User: The target is an ATP-binding cassette domain-containing protein from Bacillales: HKTIEDNVAFGLKMQKVGKKKRLNAARSMLDHVGLSGFGRRFPEELSGGQQQRVALARALVANPRVLLMDEPFSALDKKKKKQR

The starting antibody Fv, numbered sequentially along each chain, is: VH: QVQLVQSGAEVKKPGASVKVSCKASGYTFDDYFISWVRQAPGQGIEWMGWIFPDIGIKNYAQKVQGRVTMTTDRSTSTAYMDLRSLRSDDTAVYYCARAQLDTKDYGVLHFKNMVWGQGTTVTVSS VL: DVVMTQSPLSLPVTLGQPASISCRSSQSLLHSNGNSYLNWFQQRPGQSPRRLIYKASNRDSGVPDRFSGSGSGTDFTLKISRVEAEDVGFYYCMQNLELSLTFGGGTKVEIK

Co-folded model of the target and the binder:
Amino acid sequence: HKTIEDNVAFGLKMQKVGKKKRLNAARSMLDHVGLSGFGRRFPEELSGGQQQRVALARALVANPRVLLMDEPFSALDKKKKKQR
Amino acid sequence: QVQLVQSGAEVKKPGASVKVSCKASGYTFDDYFISWVRQAPGQGIEWMGWIFPDIGIKNYAQKVQGRVTMTTDRSTSTAYMDLRSLRSDDTAVYYCARAQLDTKDYGVLHFKNMVWGQGTTVTVSS
Amino acid sequence: DVVMTQSPLSLPVTLGQPASISCRSSQSLLHSNGNSYLNWFQQRPGQSPRRLIYKASNRDSGVPDRFSGSGSGTDFTLKISRVEAEDVGFYYCMQNLELSLTFGGGTKVEIK
């Protein structure tokens, strides 16, 4: 019954992070996992693989770690790392 | 039926590299993580890292960080683990395992449903 | 990372008798939903690991009922009510609460 961005932001809500800040972080993490623009959708609207991406975003947003991609990060990836 | 079939045994010299493959079948490759572990002779199991094939996101254990690269070829449903600068203490059986995050246990994120490959023996000797 | 400590490292047992293996985690594996995310694996000689127990006490499909798991939080136990010859091998606990999975050091079960 919660939107995707609310689900991703759940850990930050438990850490008492303000609504605007936690939802911005959740949307940014959704971008990282390839779900840009999906924040207002509900989990029932997602494929199994997309639900895995949401679950990953949720795990990482509240406890960020260094992420490694198949290739070196671009200049855009450097900006994303600062948000961590 | 879900199956992970790994490449055959390798014998390497110190300083070389090894690339182990793990071919998956019987499921949607992009929907699951691939985790890699190893077990040295007579020792316990050591986690090396995981990769999520769909988007290539990965996490490596600190002990092998800088020497390991995990990749996938989604068109062949195959995962790879490339370990460089081999040392004699890298001699082990290497396993791939399929895992997924539990999306139905509200408020909890954990790996579940691990299915193991048959293992690949890598021997590093002079 | 979560450190998993098993004891004993070696467990010689008599056929038909019970066996007990302990696992302790460096931090609680108990989630607010009431589950502890602790698994037990069996590895017979020359084989891949096989999961026996998940969420501390749930037997996996096809696992004989002589295997049982108990415990919560940081202290967990795997019990074999009557050891059979086929139970020889290594047993590992593993936590899956964190995405960086960690295993215990293992317990070798062997017949006296």
């Amino acid at each position: 019954h919660k939107t995707i961005e609310d689900n991703v932001a759940f850990g930050l809500k438990m850490q008492k992070v303000g609504k605007k800040k936690r939802l911005n972080a959740a949307r940014s993490m959704l971008d990282h996992v390839g779900l840009s623009g999906f924040g207002r959708r509900f989990p029932e609207e997602l494929s199994g693989g997309q639900q895995q991406r949401v679950a990953l975003a949720r795990a990482l947003v509240a406890n960020p770690r260094v992420l490694l991609m198949d290739e070196p990060f671009s200049a855009l990836d450097k900006k994303k790392k600062k948000q961590r | 039926q879900v199956q992970l079939v790994q490449s055959g045994a390798e014998v390497k010299k110190p300083g070389a590299s090894v690339k182990v493959s793990c071919k998956a079948s019987g499921y949607t490759f992009d929907d699951y993580f691939i985790s890699w572990v190893r077990q040295a002779p007579g020792q316990g199991i050591e986690w090396m890292g995981w990769i999520f094939p769909d988007i290539g996101i990965k996490n490596y254990a600190q002990k092998v960080q800088g020497r390991v690269t995990m990749t996938t070829d989604r068109s062949t449903s195959t995962a790879y683990m490339d370990l460089r600068s081999l040392r004699s203490d890298d001699t082990a059986v290497y396993y791939c395992a399929r895992a997924q995050l539990d999306t139905k246990d509200y408020g909890v994120l954990h790996f579940k449903n691990m299915v193991w490959g048959q293992g690949t023996t890598v021997t590093v000797s002079s | 990372d979560v450190v998993m400590t098993q004891s004993p490292l070696s467990l010689p047992v008599t056929l038909g008798q019970p066996a007990s293996i302990s696992c302790r985690s460096s931090q609680s594996l108990l989630h607010s939903n009431g589950n502890s995310y602790l698994n037990w694996f069996q590895q017979r000689p020359g084989q891949s690991p096989r999961r026996l127990i998940y969420k501390a006490s749930n037997r996996d499909s096809g696992v004989p009922d002589r295997f049982s798991g108990s415990g919560s939080g940081t202290d967990f136990t795997l019990k074999i009510s009557r050891v059979e010859a086929e139970d020889v091998g290594f047993y590992y606990c593993m936590q899956n609460l964190e995405l960086s999975l960690t295993f215990g050091g293992g317990t070798k079960v062997e017949i006296k």

Expert: However believable they look, all structures and binding effects here are computed rather than measured.

User: The first candidate has heavy p.Phe33Trp and p.Lys58Arg. Phe33 rests on target Leu56; Lys58 contacts target Leu68 and forms a salt bridge with Asp70. What happens?

Expert: Predicted binding is essentially unchanged, so the starting design remains the incumbent. Trp33 adds a hydrogen bond to target Gln52, while Arg58 loses the salt bridge. These may offset each other.

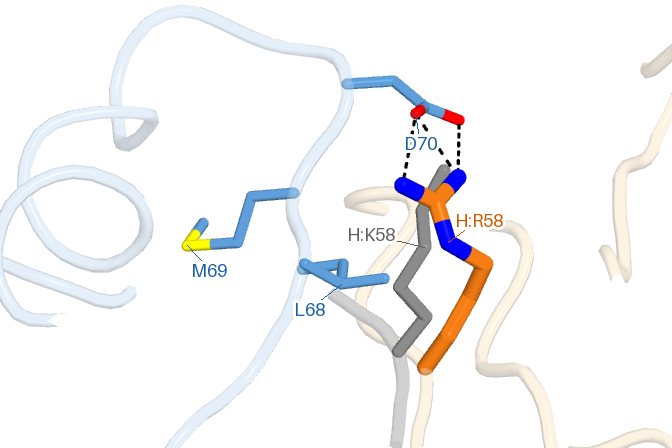
Heavy p.Lys58Arg near target Leu68 and Asp70, with the old side chain gray, the new one orange and target residues blue. These views use one predicted model apiece and draw its polar contacts as dashes; some don't hold up in repeat predictions, and the text doesn't count them.

User: What about heavy p.Asp31Gln and p.Gly56His? Asp31 hydrogen-bonds to the backbone of target Gly49; Gly56 grazes target Leu68 through Asp70.

Expert: The candidate ranks level, and the incumbent stays. Gln31 lies against target Gly48 and Gly49 without the bond, which seems dispensable. His56 makes only glancing contact.

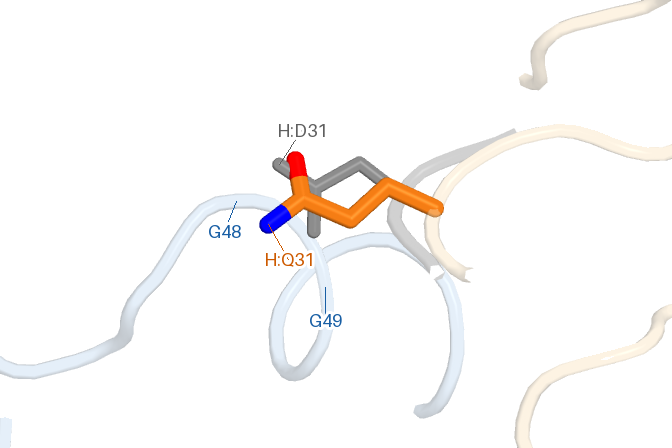
Heavy p.Asp31Gln beside target Gly48 and Gly49.

User: And heavy p.Thr103Ser and p.Tyr106Lys with light p.Glu98Leu and p.Ser100Ala? Thr103 meets target Gln51, Tyr106 brushes Asn7 and Arg58, Glu98 pairs with Arg65, and Ser100 has no lasting contact.

Expert: Predicted binding is far weaker, and the set is dropped. No reliable pose emerges, so contacts cannot explain why.

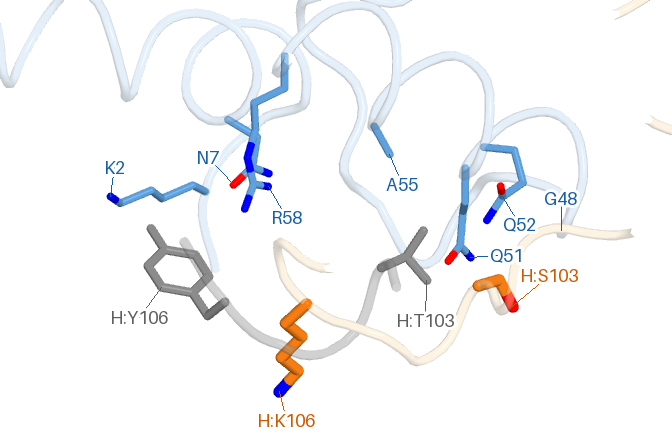
Heavy p.Thr103Ser and p.Tyr106Lys laid onto the earlier pose, near target Asn7, Gln51 and Arg58.

User: How about heavy p.Leu109Gln with light p.Ser100Arg? Leu109 covers target Ala55, Arg58 and Ala59; Ser100 is free of the target.

Expert: The ranking hardly moves, and neither is kept. Gln109 retains only target Ala59. In a shifted pose, light Arg100 takes over the salt bridge to target Asp70 from heavy Lys58, apparently a trade without gain.

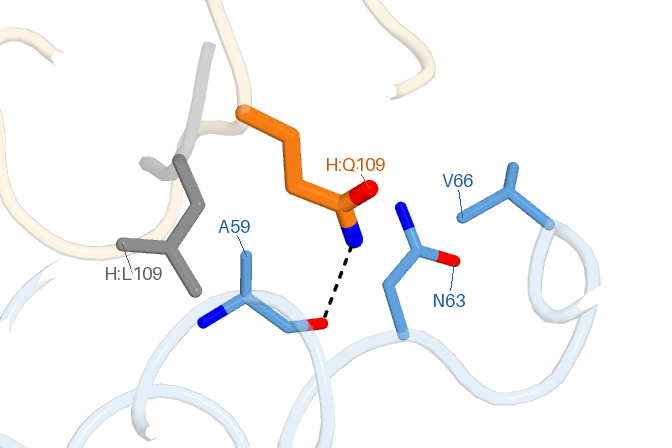
Heavy p.Leu109Gln near target Ala59, with the old binder laid onto the new pose.

User: Next come heavy p.Asp31Glu, p.Leu101Tyr and p.Leu109Ile with light p.Leu99Tyr. Asp31 contacts target Gly49, Leu101 sits on Ala55 and Leu56 with its backbone bonded to Gln52, and both Leu109 and Leu99 reach Ala59.

Expert: These mutations are predicted to impair binding and are discarded. The pose is uncertain. Tyrosines might crowd this helical surface, but no mutation can be singled out.

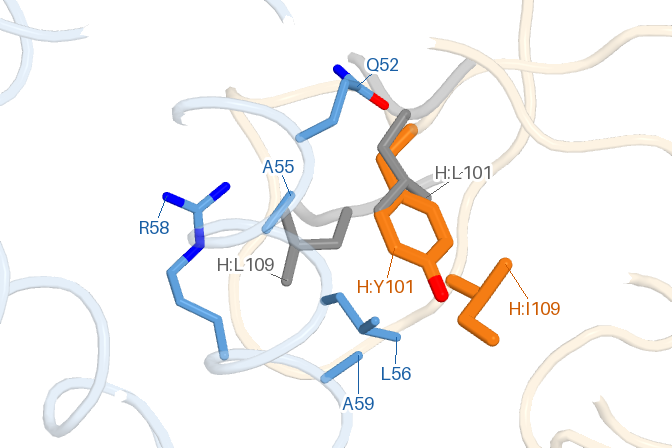
Heavy p.Leu101Tyr and p.Leu109Ile near target Ala55, Leu56 and Ala59.

User: What of heavy p.Pro53Val and p.Val108Pro? Pro53 has no stable contact, and Val108 skims target Arg58.

Expert: This candidate ranks higher and becomes the incumbent. Neither new residue holds the target, but the pose shifts. The backbones of heavy Thr103 and Asp105 now hydrogen-bond to target Arg58, and heavy Tyr106 leans on it, while heavy Asp31 leaves target Gly49. Proline restricts the backbone, so moving it between loops may reshape them favorably.

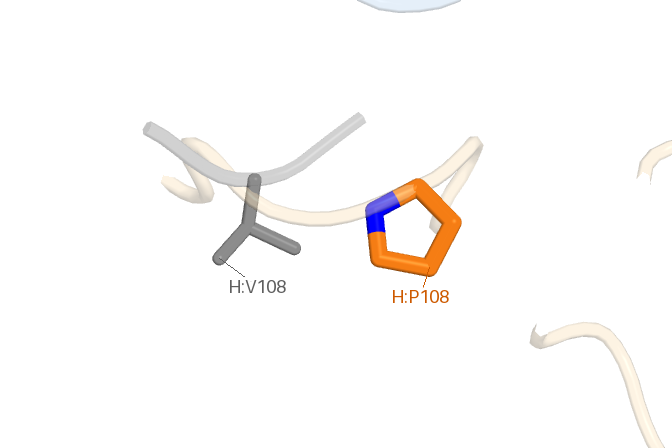
Heavy p.Val108Pro, with the old binder laid onto the new pose and no target residue near enough to draw.

User: And heavy p.Tyr32Gly with p.Tyr106Gln? Tyr32 lacks a steady contact; Tyr106 now hydrogen-bonds to target Asn7 and lies against Phe10 and Arg58.

Expert: Predicted binding is stronger, and both carry forward. The pose moves again, with Gly32 grazing target Gln52 and Gln106 keeping only Phe10. The contacts do not explain the gain, though shedding bulk might let the loops settle.

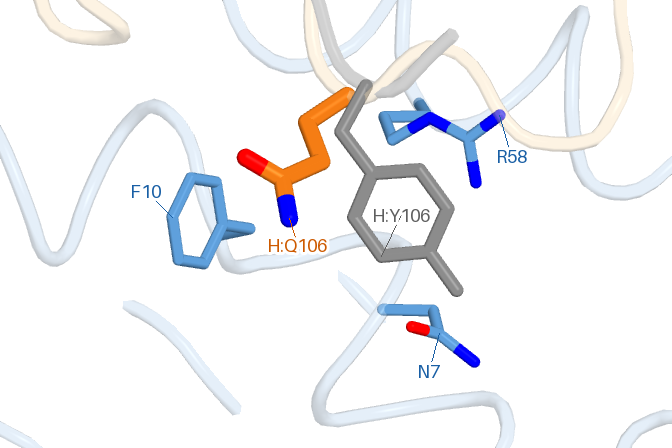
Heavy p.Tyr106Gln near target Asn7, Phe10 and Arg58.

User: Now take heavy p.Ile55Leu, p.Gln100Val and p.Gln106Leu with light p.Leu99Ile. Ile55 meets target Val33 and Arg53, Gln100 brushes Gln52, Gln106 touches Phe10, and Leu99 contacts Leu60, Asn63 and Val66.

Expert: The set is predicted to improve binding, giving a new incumbent. Leu55 and Val100 keep the same partners, light Ile99 gives up target Val66, and Leu106 reaches both target Phe10 and Arg58. Leucine plausibly suits that aromatic ring and arginine's hydrocarbon stem, though the credit belongs to the group.

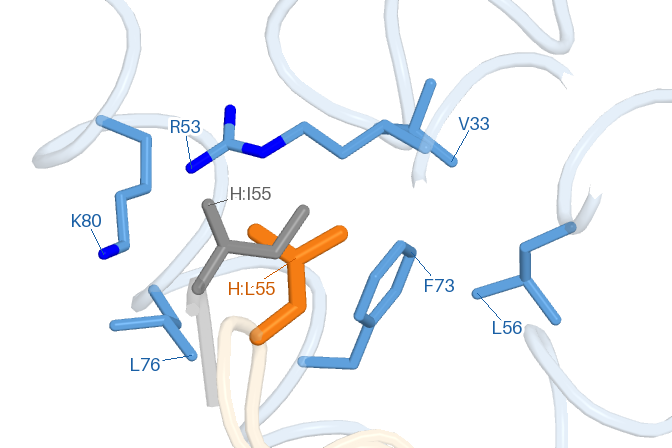
Heavy p.Ile55Leu near target Val33, Arg53 and Phe73.

User: What about heavy p.Gly56Lys and p.Leu101Phe? Gly56 now has no regular partner; Leu101 still contacts target Gln52, Ala55 and Leu56.

Expert: The pair ranks lower and is set aside. Lys56 only skims target Asp70, and Phe101 keeps leucine's contacts. However, heavy Leu106 loses target Arg58, and light Ile99 swaps target Leu60 for Ala59. The larger ring may disturb the surrounding fit.

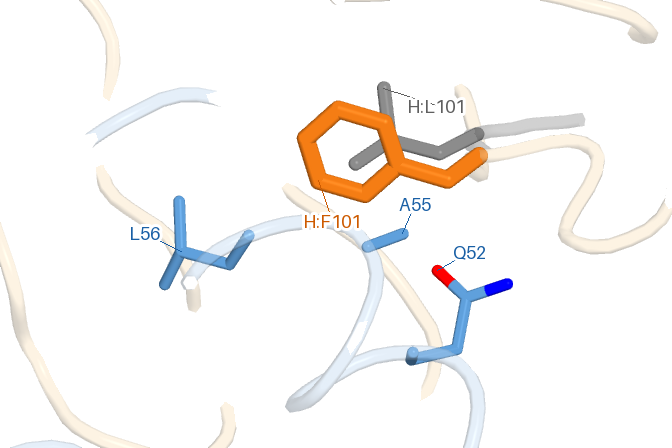
Heavy p.Leu101Phe beside target Gln52, Ala55 and Leu56.

User: And heavy p.Gly32Val with p.Leu101Val? Gly32 grazes target Gln52, while Leu101 covers Ala55 and Leu56.

Expert: Predicted binding stays about the same, as does the incumbent. Val32 has no steady contact, and Val101 keeps only the backbone bond to target Gln52. Heavy Trp50 now meets target Leu56, perhaps compensating, and heavy Asp31 replaces heavy Asp54 as the partner of target Arg53.

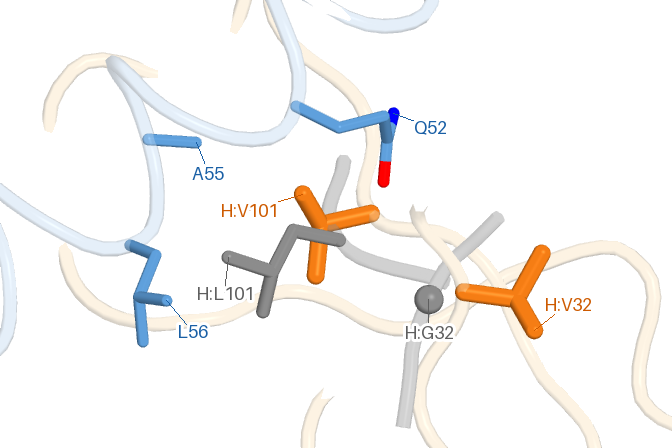
Heavy p.Leu101Val and p.Gly32Val near target Gln52, Ala55 and Leu56.

User: How do heavy p.Ile57Ser, p.Asn59Tyr and p.Thr103Tyr with light p.Glu98Tyr fare? Ile57 rests on target Phe73, Asn59 has no firm contact, Thr103 meets Gln51 and Gln52, and Glu98 brushes Asn63.

Expert: They rank far lower and are dropped. Tyr103 spreads over target Asn7, Pro43, Gln51 and Val54, but the other tyrosines find no partner, and light Ile99 loses target Asn63. Ser57 still touches target Phe73, though a small polar side chain probably suits that ring poorly.

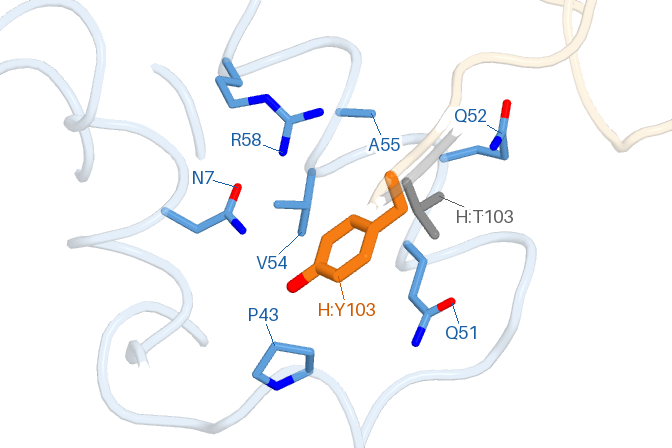
Heavy p.Thr103Tyr among target Asn7, Pro43, Gln51 and Val54.

User: What about heavy p.Leu101Gln and p.Gly107Ala? Leu101 lies on target Ala55 and Leu56; Gly107 skims Arg58.

Expert: Predicted binding weakens, so the incumbent stands. In an altered pose, Gln101 adds hydrogen bonds to target Gln52 and the Leu56 backbone but no longer packs against Leu56. Ala107 makes no lasting contact. Burying an amide may cost more than those bonds repay, or alanine may constrain the loop.

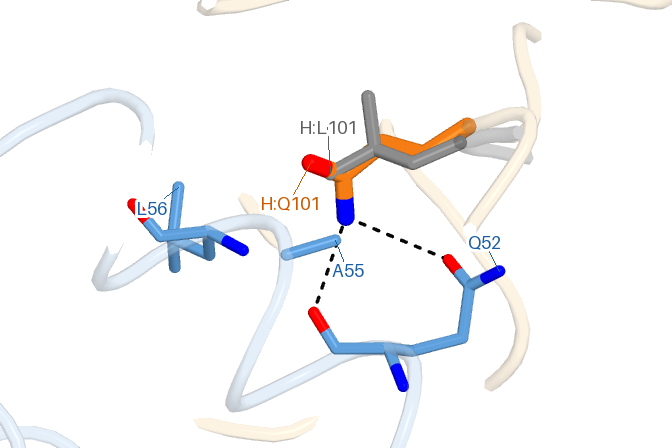
Heavy p.Leu101Gln beside target Gln52, Ala55 and Leu56.

User: And heavy p.Gly32Tyr with p.Leu106Ser? Gly32 brushes target Gln52, and Leu106 contacts Phe10 and Arg58.

Expert: A large loss of binding is predicted, and neither is kept. Tyr32 finds no partner, Ser106 only grazes target Arg58, and heavy Phe52 leaves target Arg53 as the pose shifts. Serine is probably too short to reach target Phe10, and the restored tyrosine may also interfere.

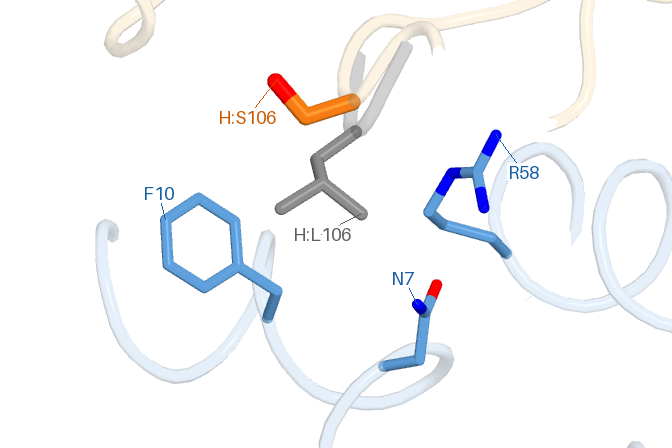
Heavy p.Leu106Ser near target Asn7, Phe10 and Arg58.

User: What of heavy p.Gly32Thr and p.Asn59Asp? Gly32 just reaches target Gln52; Asn59 holds nothing steadily.

Expert: This candidate ranks lower and is passed over. Thr32 has no stable contact, while Asp59 gains a salt bridge to target Arg65. The contacts leave the decline unexplained.

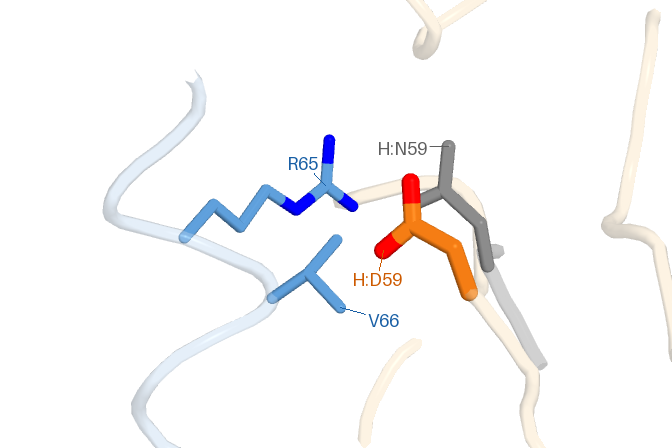
Heavy p.Asn59Asp near target Arg65 and Val66.

User: And heavy p.Phe33Tyr, p.Asp105Glu and p.Leu109Val with light p.Ser32Arg? Phe33 meets target Leu56, the Asp105 backbone bonds to Arg58, Leu109 touches Ala59, and Ser32 touches Met14.

Expert: Predicted binding is much weaker, and the incumbent remains. Glu105 keeps the backbone bond, and light Arg32 hydrogen-bonds to the target Met14 backbone and reaches Gln15. But Tyr33 loses target Leu56 and Val109 scarcely reaches Ala59, so lost nonpolar contact may outweigh the additions.

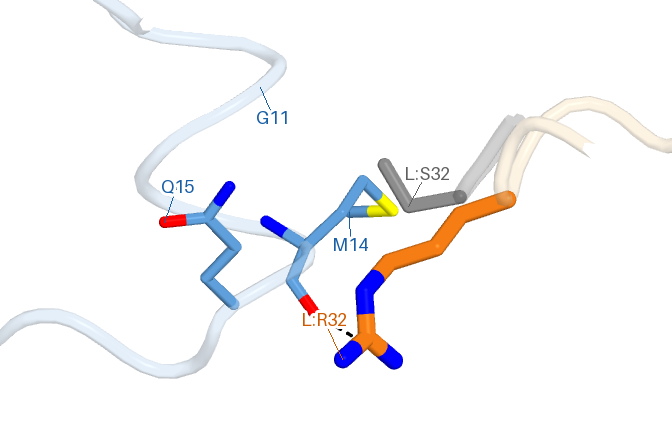
Light p.Ser32Arg near target Gly11, Met14 and Gln15.

User: Which design is best overall?

Expert: It is the one carrying heavy p.Tyr32Gly, p.Pro53Val, p.Ile55Leu, p.Gln100Val, p.Tyr106Leu and p.Val108Pro with light p.Leu99Ile. It ranks far higher than the start, with a moderately confident predicted interface.

Its sequence is: VH: QVQLVQSGAEVKKPGASVKVSCKASGYTFDDGFISWVRQAPGQGIEWMGWIFVDLGIKNYAQKVQGRVTMTTDRSTSTAYMDLRSLRSDDTAVYYCARAVLDTKDLGPLHFKNMVWGQGTTVTVSS VL: DVVMTQSPLSLPVTLGQPASISCRSSQSLLHSNGNSYLNWFQQRPGQSPRRLIYKASNRDSGVPDRFSGSGSGTDFTLKISRVEAEDVGFYYCMQNLEISLTFGGGTKVEIK

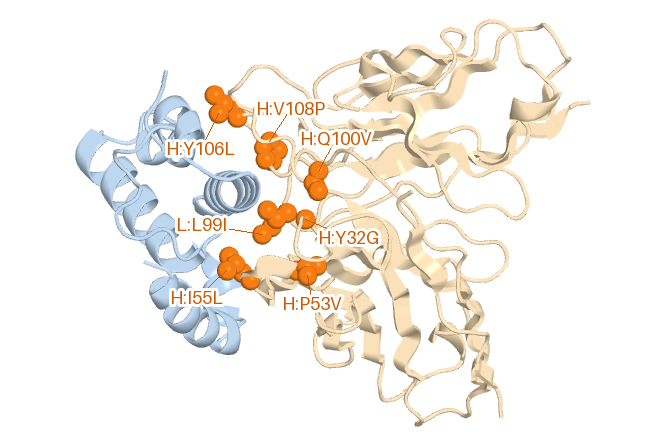
The final complex, with the target pale blue, the binder pale orange and side chains that differ from the start as orange spheres.

User: What does this target want from a binder?

Expert: The predictions favor nonpolar side chains against its helices. Heavy Phe33 and Phe52 supply rings against target Leu56, and heavy Leu101 covers Ala55 and Leu56. Aliphatic residues surround them: heavy Leu55 on target Val33 and Arg53, heavy Ile57 on Phe73, heavy Leu106 on Phe10 and Arg58, heavy Leu109 on Ala59, and light Ile99 on Leu60 and Asn63.

The polar anchors are heavy Asp54's salt bridge to target Arg53 and backbone bonds from heavy Leu101 to target Gln52 and from heavy Asp105 to target Arg58. Small polar residues fit at heavy Thr103, against target Gln51 and Gln52, and light Ser32, against target Met14. Heavy Gly32, Val53 and Pro108 may help through loop shape.

Since every mutation comes in a group, the cautions are tentative. The predictions disfavor aromatic or polar residues at heavy 101, where valine is tolerated, serine at heavy 57 or 106, and tyrosine at heavy 32. They also discourage giving up nonpolar contact merely to add a hydrogen bond.